The target was a DUF1330 domain-containing protein from Alphaproteobacteria.

Target sequence: MPKGYIIGHLNIQNMEAFRVGYASKVGDLVSEVGGKFLVRGGNVAYREGDKADLDVVAEFPDIGTAEAFLASDSYKAIEPARKENTTGLFKLVEGV

Starting nanobody, numbered sequentially along the chain: QVQLQESGGGLVQPGGSLRLSCAASGSISSSSYMGWYRQAPGKQREPVAISNFDGKTKYAEPVKGRFTISRDNAQNKVYLQMNSLKPEDTAVYYCWLFDLFTMEESWGQGTQVTVSS

Predicted structure:
């Protein structure tokens, strides 16, 4: 089955609120459903276009698992800390 | 784990200035945030000023226009220039680092700042 990918390119407006409410918690939630981060804050070795403060790629077993994750009560509890304290791109994309 | 060492605290009269310094040792990524928190007696530790690796800054409202954070990435240091100090700025000031790459948080031991006549 194709994997599911959450891909984010975020600019962080309030780092403390984002860190405490979202970044410190999301990793465990992703792991609990069989996902893992492939990219999170790594050095950008090449860039065309706008710079982001944080690049993330989280891989899930399939897109249905990723959809269920984003809809889960556990994720919904931390989601406001991301939405309220960052701007940029955040999308769920099916892999090949 | 990154280690943080502050310096520059002390006693100063209202209206005076102080400059805090913090040196970081260990490996720090370009996704790191450095800054200063403070804790006054009987209060919770609160953010004062934070800078990302690229020099993007955020200040707590009570210090805007009086405090300036700056960061020397070549030496892994962060500074807090504190001008127009008020008695309400009296607190222990802590150097702080968070690295989005490692998800690790580090704290210094703190340096006392006292603003008193």

Every structure and binding outcome here was predicted by computation, and none was measured.

## Variant 1: positions 30 and 54

The first parent, the starting nanobody, received Ser30 to Met in CDR1 and Asp54 to Gly in CDR2. Ser30 had grazed the target's Asn43, and Asp54 had formed a salt bridge with target Lys51. Of the two designs, the parent was by far the better predicted binder. The variant had no reliable pose, though losing the charge pair was a plausible cost.

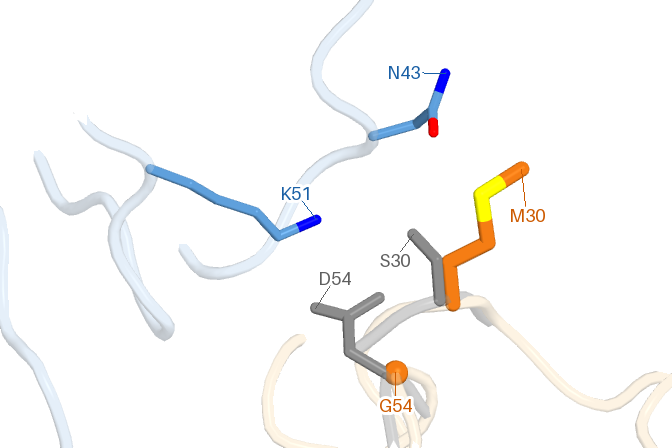
Ser30 to Met and Asp54 to Gly, overlaid on the parent's pose near target Asn43 and Lys51, with old side chains gray, new ones orange and target residues blue. In every panel, a dashed line is a polar contact in that particular model; the text counts only contacts that most of the models share.

## Variant 2: positions 33 and 98

Tyr33 to Arg and Phe98 to Leu replaced two rings that lay against the target's Met15, with Phe98 also reaching target Arg19. Predicted affinity stood far below the parent's. No dependable pose emerged; a charged group and a smaller side chain probably covered the methionine poorly.

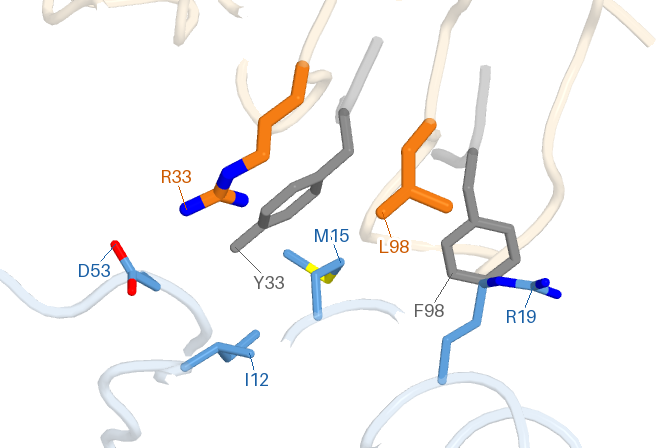
Tyr33 to Arg and Phe98 to Leu, with target Met15 and Arg19.

## Variant 3: positions 101 and 103

In CDR3, Phe101 to Arg removed a ring resting on target Gly41 and Gly42, and Met103 to Gly removed a chain resting on target Ala23 and Arg40. The variant's computed affinity decreased sharply. Its placement was uncertain, but glycine could not have supplied the methionine's packing.

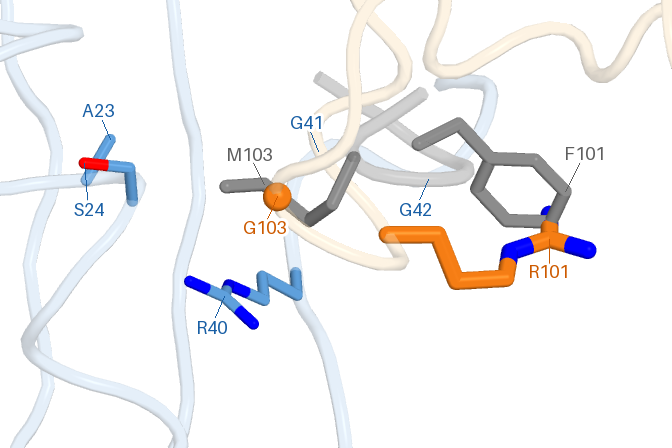
Phe101 to Arg and Met103 to Gly, with target Ala23, Arg40, Gly41 and Gly42.

## Variant 4: positions 56 and 58

Lys56 to Arg was paired with Lys58 to Tyr. Lys56 had bonded to the target's Ile12 backbone and Asp53 carboxylate, while Lys58 had leaned on target Asn14. The outcome was a large predicted loss of binding. Without a trustworthy pose, crowding by the bulkier residues remained a conjecture.

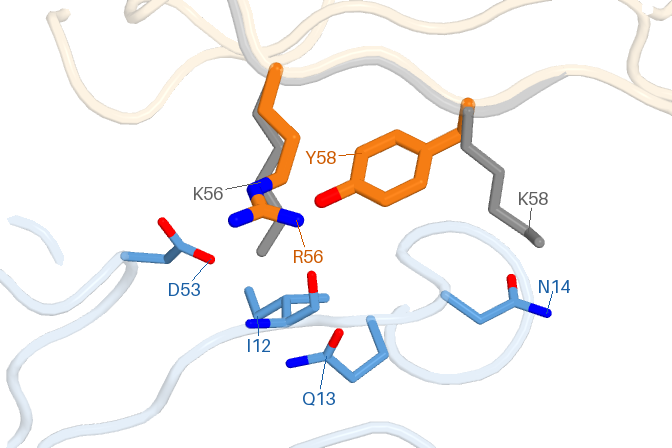
Lys56 to Arg and Lys58 to Tyr, overlaid on the parent's pose near target Ile12, Asn14 and Asp53.

## Variant 5: positions 30 and 58

Ser30 to Pro and Lys58 to Ile altered the residues beside target Asn43 and Asn14, respectively. With these mutations, modelled affinity fell. Pro30 settled against Asn43, but Ile58 only brushed target Ile12, Gln13 and Met15. A short, nonpolar side chain may have been ill suited to the backbone groups exposed there.

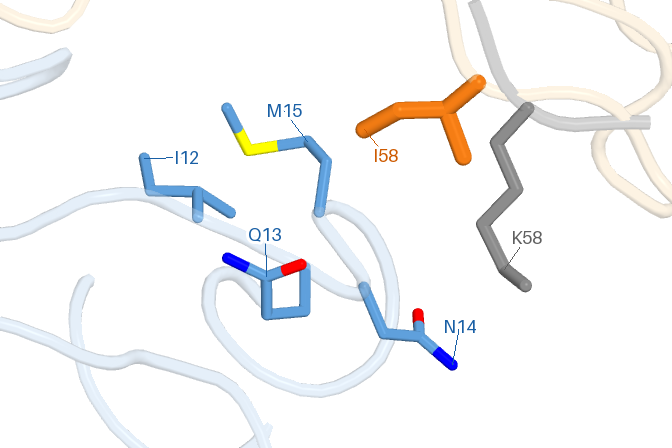
Lys58 to Ile, with target Ile12, Gln13, Asn14 and Met15.

## Variant 6: positions 100 and 101

Leu100 to Phe and Phe101 to Leu exchanged two CDR3 neighbours. Leu100 had touched target Met15 and Leu54, and Phe101 had covered target Gly41 and Gly42. With both installed, the nanobody was predicted to be a superior binder, and it became the parent.

Phe100 kept the leucine's partners and added target Ile12, Phe18 and Ala23, whereas Leu101 merely skimmed target Arg40. The binder's Ser30 and Ser31 gained hydrogen bonds to the target backbone, although Asp54, Lys58 and Trp96 each lost a contact. Fuller occupation of the hydrophobic pocket by Phe100 was the likeliest explanation, but the mutations were not separated.

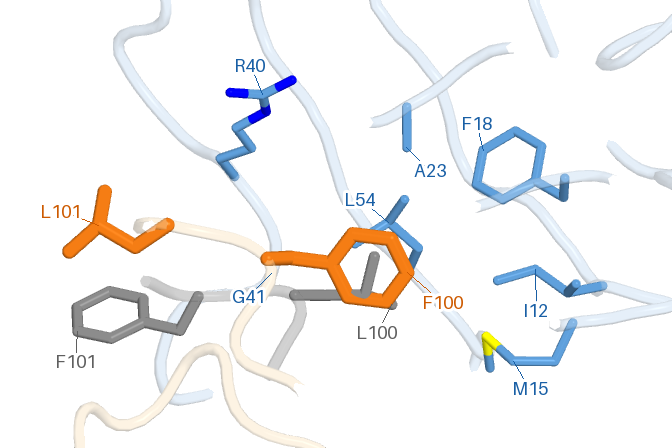
Leu100 to Phe and Phe101 to Leu, with target Ile12, Met15, Phe18, Ala23, Arg40 and Leu54.

## Variant 7: positions 33 and 98

Tyr33 to Leu accompanied Phe98 to Lys. In the new parent, Tyr33 contacted target Met15 and Asp53, hydrogen bonding to the latter's backbone, and Phe98 lay against target Arg19. The parent was much the better binder in the prediction, and the variant could not be placed with confidence. Leucine lacked the hydroxyl, and lysine may have been repelled by Arg19.

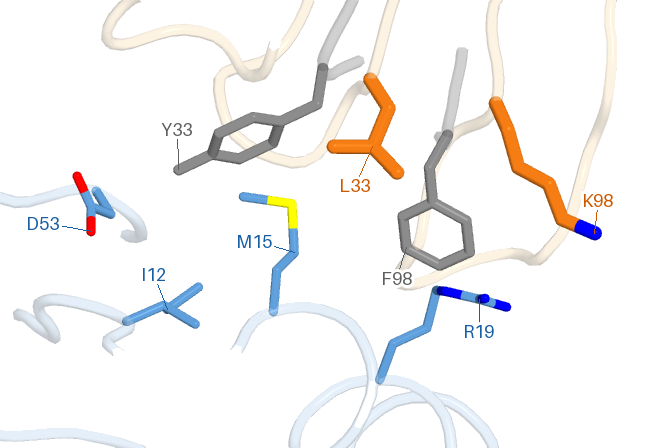
Tyr33 to Leu and Phe98 to Lys, with target Met15, Arg19 and Asp53.

## Variant 8: positions 54, 98 and 100

This variant combined Asp54 to Gln, Phe98 to Ile and Phe100 to Leu. Asp54 had touched target Val44 and Lys51 and formed a salt bridge with target Arg47; Phe98 had met target Arg19, and Phe100 had filled the pocket. Expected affinity stood well below the parent's. No reliable pose was found, and the cost could not be divided among the lost charge and the two lost rings.

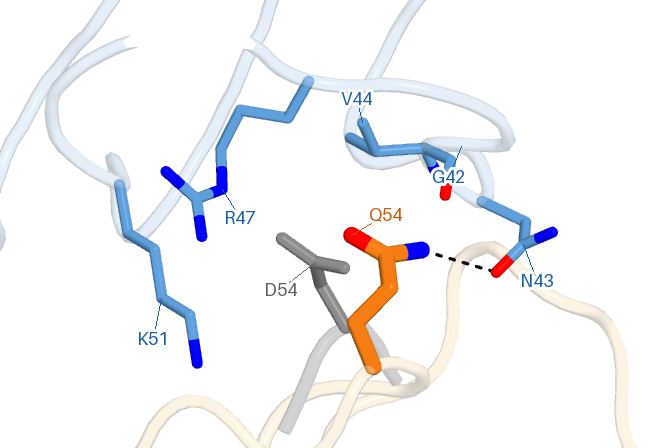
Asp54 to Gln, with target Val44, Arg47 and Lys51.

## Variant 9: positions 58, 101 and 104

The mutations were Lys58 to Gln, Leu101 to Pro and Glu104 to Arg. Lys58 had by now engaged the target's Ile12 backbone and Asp53, Leu101 had grazed target Arg40, and Glu104 had no stable partner. Predicted affinity increased, and all three were carried forward.

Gln58 hydrogen bonded to the backbone of both target Ile12 and Met15, as suited an amide able to donate and accept. Pro101 rested on target Gly41 and bonded through its backbone to target Arg40, perhaps also stiffening CDR3. Arg104 remained unengaged. The framework residue Tyr37 gained contacts with target Glu16 and Arg19, while CDR1 lost some backbone bonds. No one mutation could be credited.

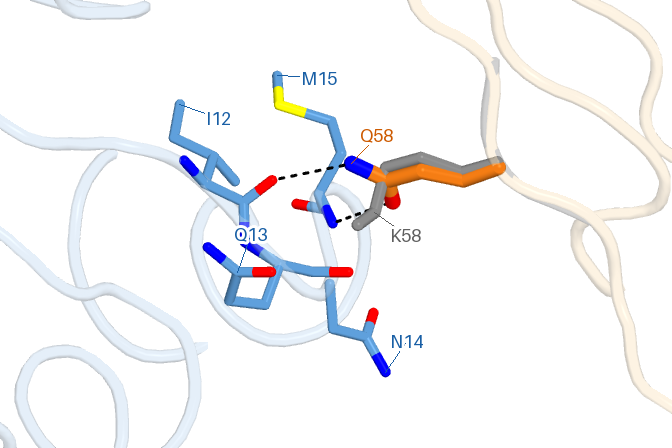
Lys58 to Gln, with the old binder overlaid on the new pose near target Ile12 and Met15.

## Variant 10: positions 31, 96 and 105

Ser31 to Val, Trp96 to Arg and Glu105 to Thr came together. Ser31 had bonded to the target's Gly41 backbone, Trp96 had covered target Met15 and Arg19, and Glu105 had formed a salt bridge with Arg19. The result was a severe loss of computed binding.

Val31 touched Gly41 without the hydrogen bond, and Thr105 disengaged. Arg96 paired with target Glu16 but sat close to Arg19, which also lost its bond to the binder's Tyr37. One new salt bridge apparently could not repay the repulsion and the missing contacts.

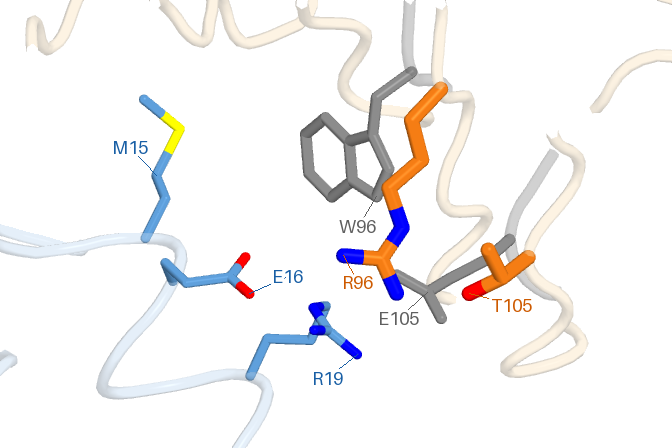
Trp96 to Arg and Glu105 to Thr, with target Met15, Glu16 and Arg19.

## Variant 11: positions 56, 58 and 101

Lys56 to Arg, Gln58 to Asn and Pro101 to Phe changed the residues that held target Asp53, the Ile12 and Met15 backbone, and Arg40 and Gly41, respectively. Modelled affinity fell steeply.

Arg56 retained the salt bridge, and Phe101 covered target Gly41 and Gly42 but lacked the Arg40 bond. Asn58, one carbon shorter than glutamine, only grazed target Gln13, which suggested that reach mattered as well as the amide. The binder's Tyr37 and Pro47 also lost contacts with target Glu16.

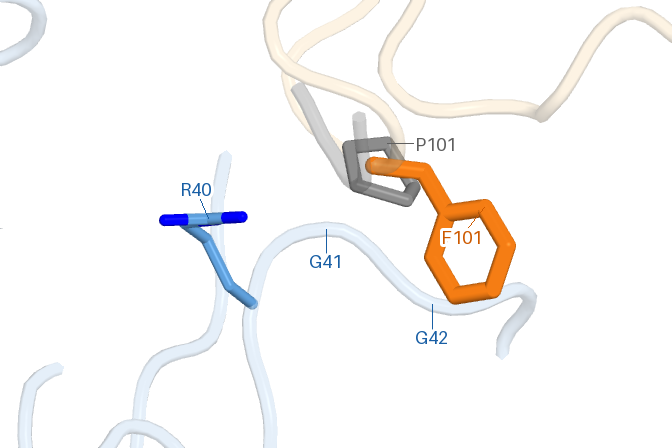
Pro101 to Phe, with target Arg40, Gly41 and Gly42.

## Variant 12: positions 58 and 101

Gln58 to Lys and Pro101 to Arg again altered the residues bonded to the target's Ile12 and Met15 backbone and to its Arg40. So modified, the nanobody was predicted to be an inferior binder. Arg101 preserved the proline's contacts, but Lys58 scarcely reached target Asn14, and framework contacts with target Glu16 and Arg19 lapsed. The missing glutamine bonds seemed the more probable cause.

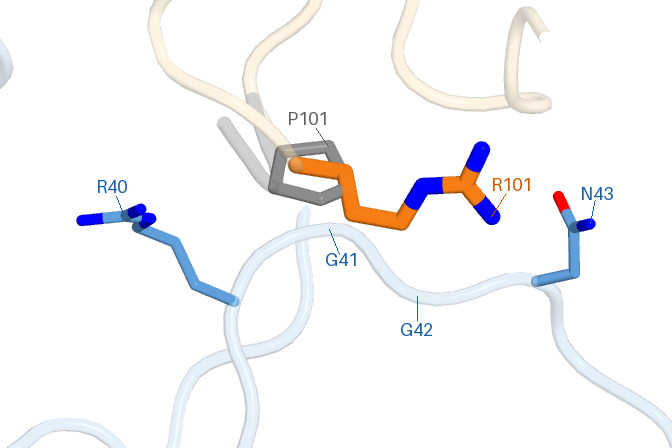
Pro101 to Arg, with target Arg40 and Gly41.

## Variant 13: positions 31 and 101

Ser31 to Arg was combined with Pro101 to Arg, both at positions that had contacted target Gly41. Between parent and variant, neither was clearly the better predicted binder, and the parent was retained.

Arg31 bonded to the backbone of target Gly42, Ala52 and Asp53 and formed a salt bridge with target Asp55. Arg101 held target Arg40 through its backbone. These added contacts brought no evident benefit, possibly because ordering and desolvating long charged side chains offset them.

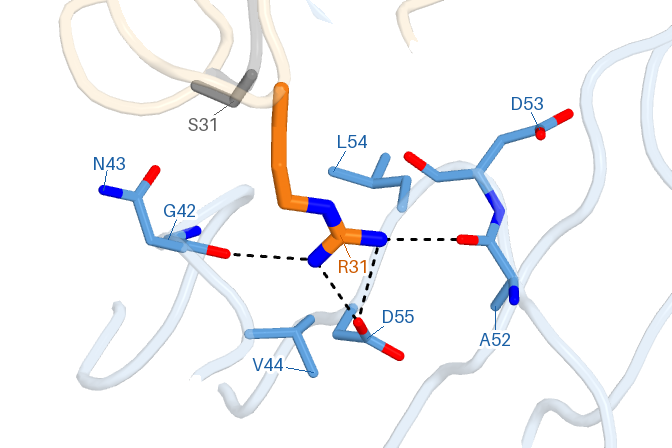
Ser31 to Arg, with target Gly42, Ala52, Asp53 and Asp55.

## Variant 14: positions 28 and 57

Ile28 to Tyr in CDR1 and Thr57 to Ala in CDR2 replaced residues with no lasting target contact. Predicted affinity stood above the parent's, and this variant took its place.

Neither new residue engaged the target. The binder's Ser30, Ser31 and Tyr33 gained contacts with target Asn43, Gly41 and Ile12, respectively, while Lys56 and Gln58 lost some packing. An indirect effect on loop shape was possible, but the contacts did not explain the gain.

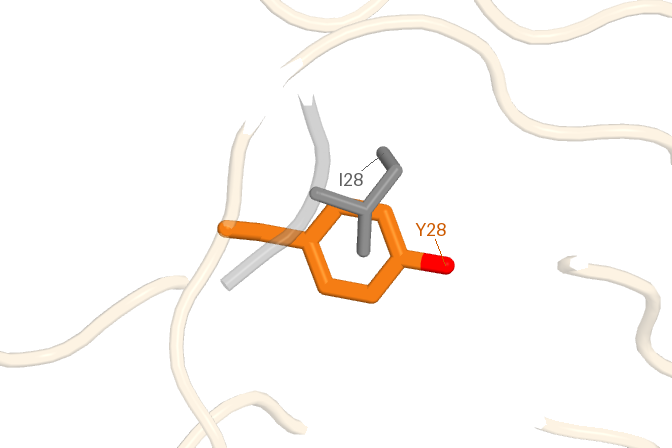
Ile28 to Tyr, with no target residue near enough to be drawn.

## Variant 15: positions 98 and 100

Phe98 to Pro and Phe100 to Tyr altered the ring on target Met15 and Arg19 and the ring in the pocket. The variant's computed affinity decreased greatly. The pose shifted: Pro98 made no steady contact, Tyr100 lay against target Arg40 instead of the pocket, and CDR1 lost hydrogen bonds. The pocket may have disfavored a hydroxyl, or proline may have distorted CDR3.

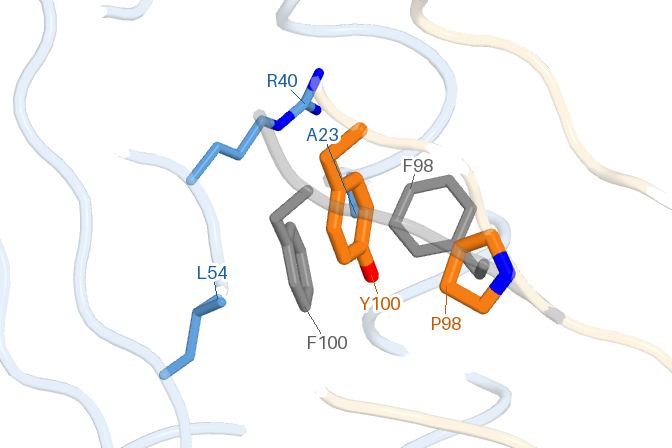
Phe98 to Pro and Phe100 to Tyr, with the old binder overlaid on the new pose near target Ala23, Arg40 and Leu54.

## Variant 16: positions 101 and 103

Pro101 to Arg and Met103 to Gly changed two residues that met target Arg40, the first also touching Gly41 and the second Ala23. The outcome was a heavy predicted loss of binding. Both replacements made only glancing contact. Since Arg101 had been tolerated in variant 13, and Gly103 had also appeared in variant 3, suspicion fell mainly on removing the methionine.

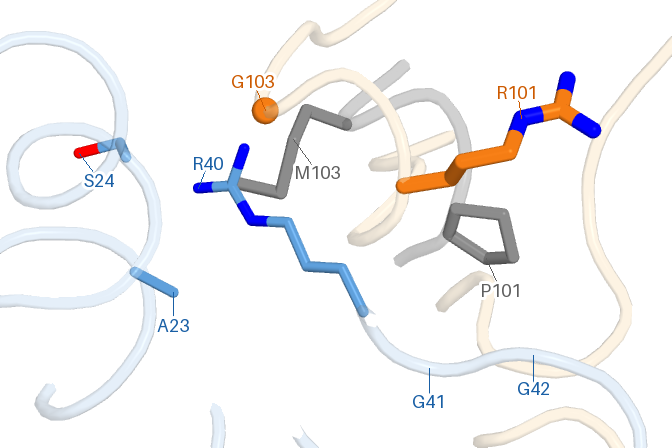
Pro101 to Arg and Met103 to Gly, with target Ala23, Arg40 and Gly41.

## Variant 17: positions 31 and 54

Ser31 to Asp and Asp54 to Gln replaced the partners of the target's Gly41 backbone and Lys51. Expected affinity fell markedly. Asp31 bonded to the backbone of target Gly42 instead, and Gln54 touched Lys51 without a salt bridge. Besides that lost attraction, an acid near target Asp53 and Asp55 may have been unfavorable.

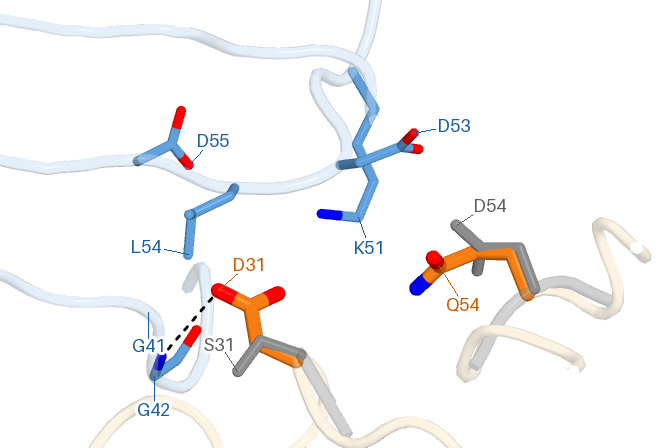
Ser31 to Asp and Asp54 to Gln, with target Gly42, Lys51, Asp53 and Asp55.

## Variant 18: positions 54 and 100

Asp54 to Ser and Phe100 to Ile changed the partner of target Lys51 and the occupant of the pocket. With both installed, the nanobody was predicted to be a far inferior binder. Ser54 hardly reached Lys51, and Ile100 retained only target Leu54. The binder's Trp96 and Pro101 also lost contacts. An underfilled pocket and a broken salt bridge probably both contributed.

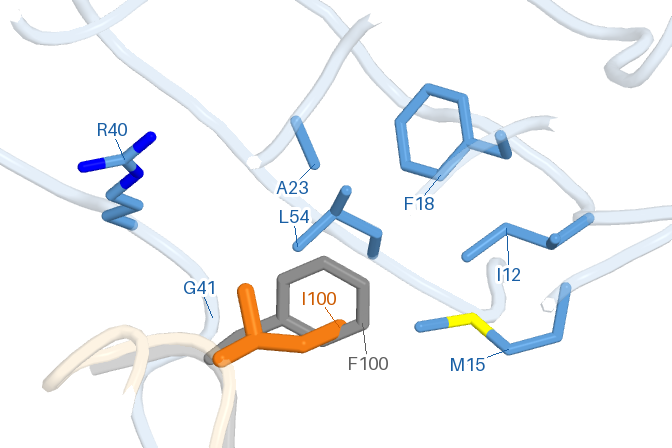
Phe100 to Ile, with target Ile12, Met15, Phe18 and Leu54.

## The final design

Variant 14 was the best overall, with a confidently modelled interface and far stronger predicted binding than the start. It carried Ile28 to Tyr, Thr57 to Ala, Lys58 to Gln, Leu100 to Phe, Phe101 to Pro and Glu104 to Arg.

Final sequence: QVQLQESGGGLVQPGGSLRLSCAASGSYSSSSYMGWYRQAPGKQREPVAISNFDGKAQYAEPVKGRFTISRDNAQNKVYLQMNSLKPEDTAVYYCWLFDFPTMRESWGQGTQVTVSS

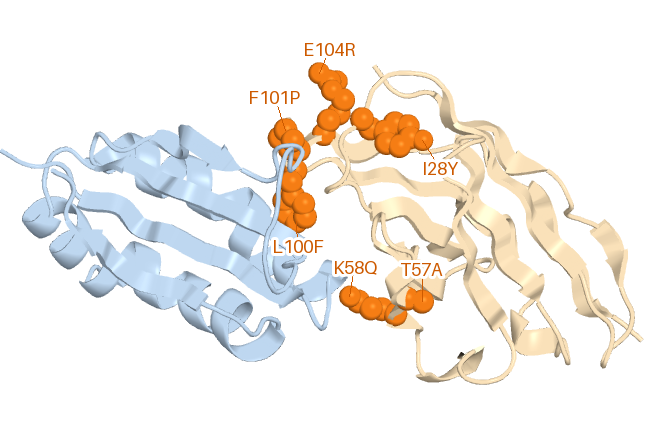
The final complex, with the target pale blue, the binder pale orange and side chains that differ from the start as orange spheres.

Although mutations were never tested singly, the predictions favored a hydrophobic core: the binder's Phe100 among target Ile12, Met15, Phe18 and Leu54, its aromatic Tyr33, Trp96 and Phe98 around target Met15, and its Met103 against target Ala23 and Arg40.

At the rim they favored precisely placed polar groups. The binder's Gln58 and Ser31 bonded to exposed target backbone, and its Tyr37 to target Glu16 and Arg19. Binder Asp54, Lys56 and Glu105 complemented target Lys51, Asp53 and Arg19, respectively. Position 101 accommodated proline or, in one pairing, arginine, each bonding to target Arg40 through its backbone.

The predictions disfavored variants that replaced the core rings, stripped the side chain from position 103, neutralized Asp54, shortened Gln58 or brought positive charge close to the target's Arg19.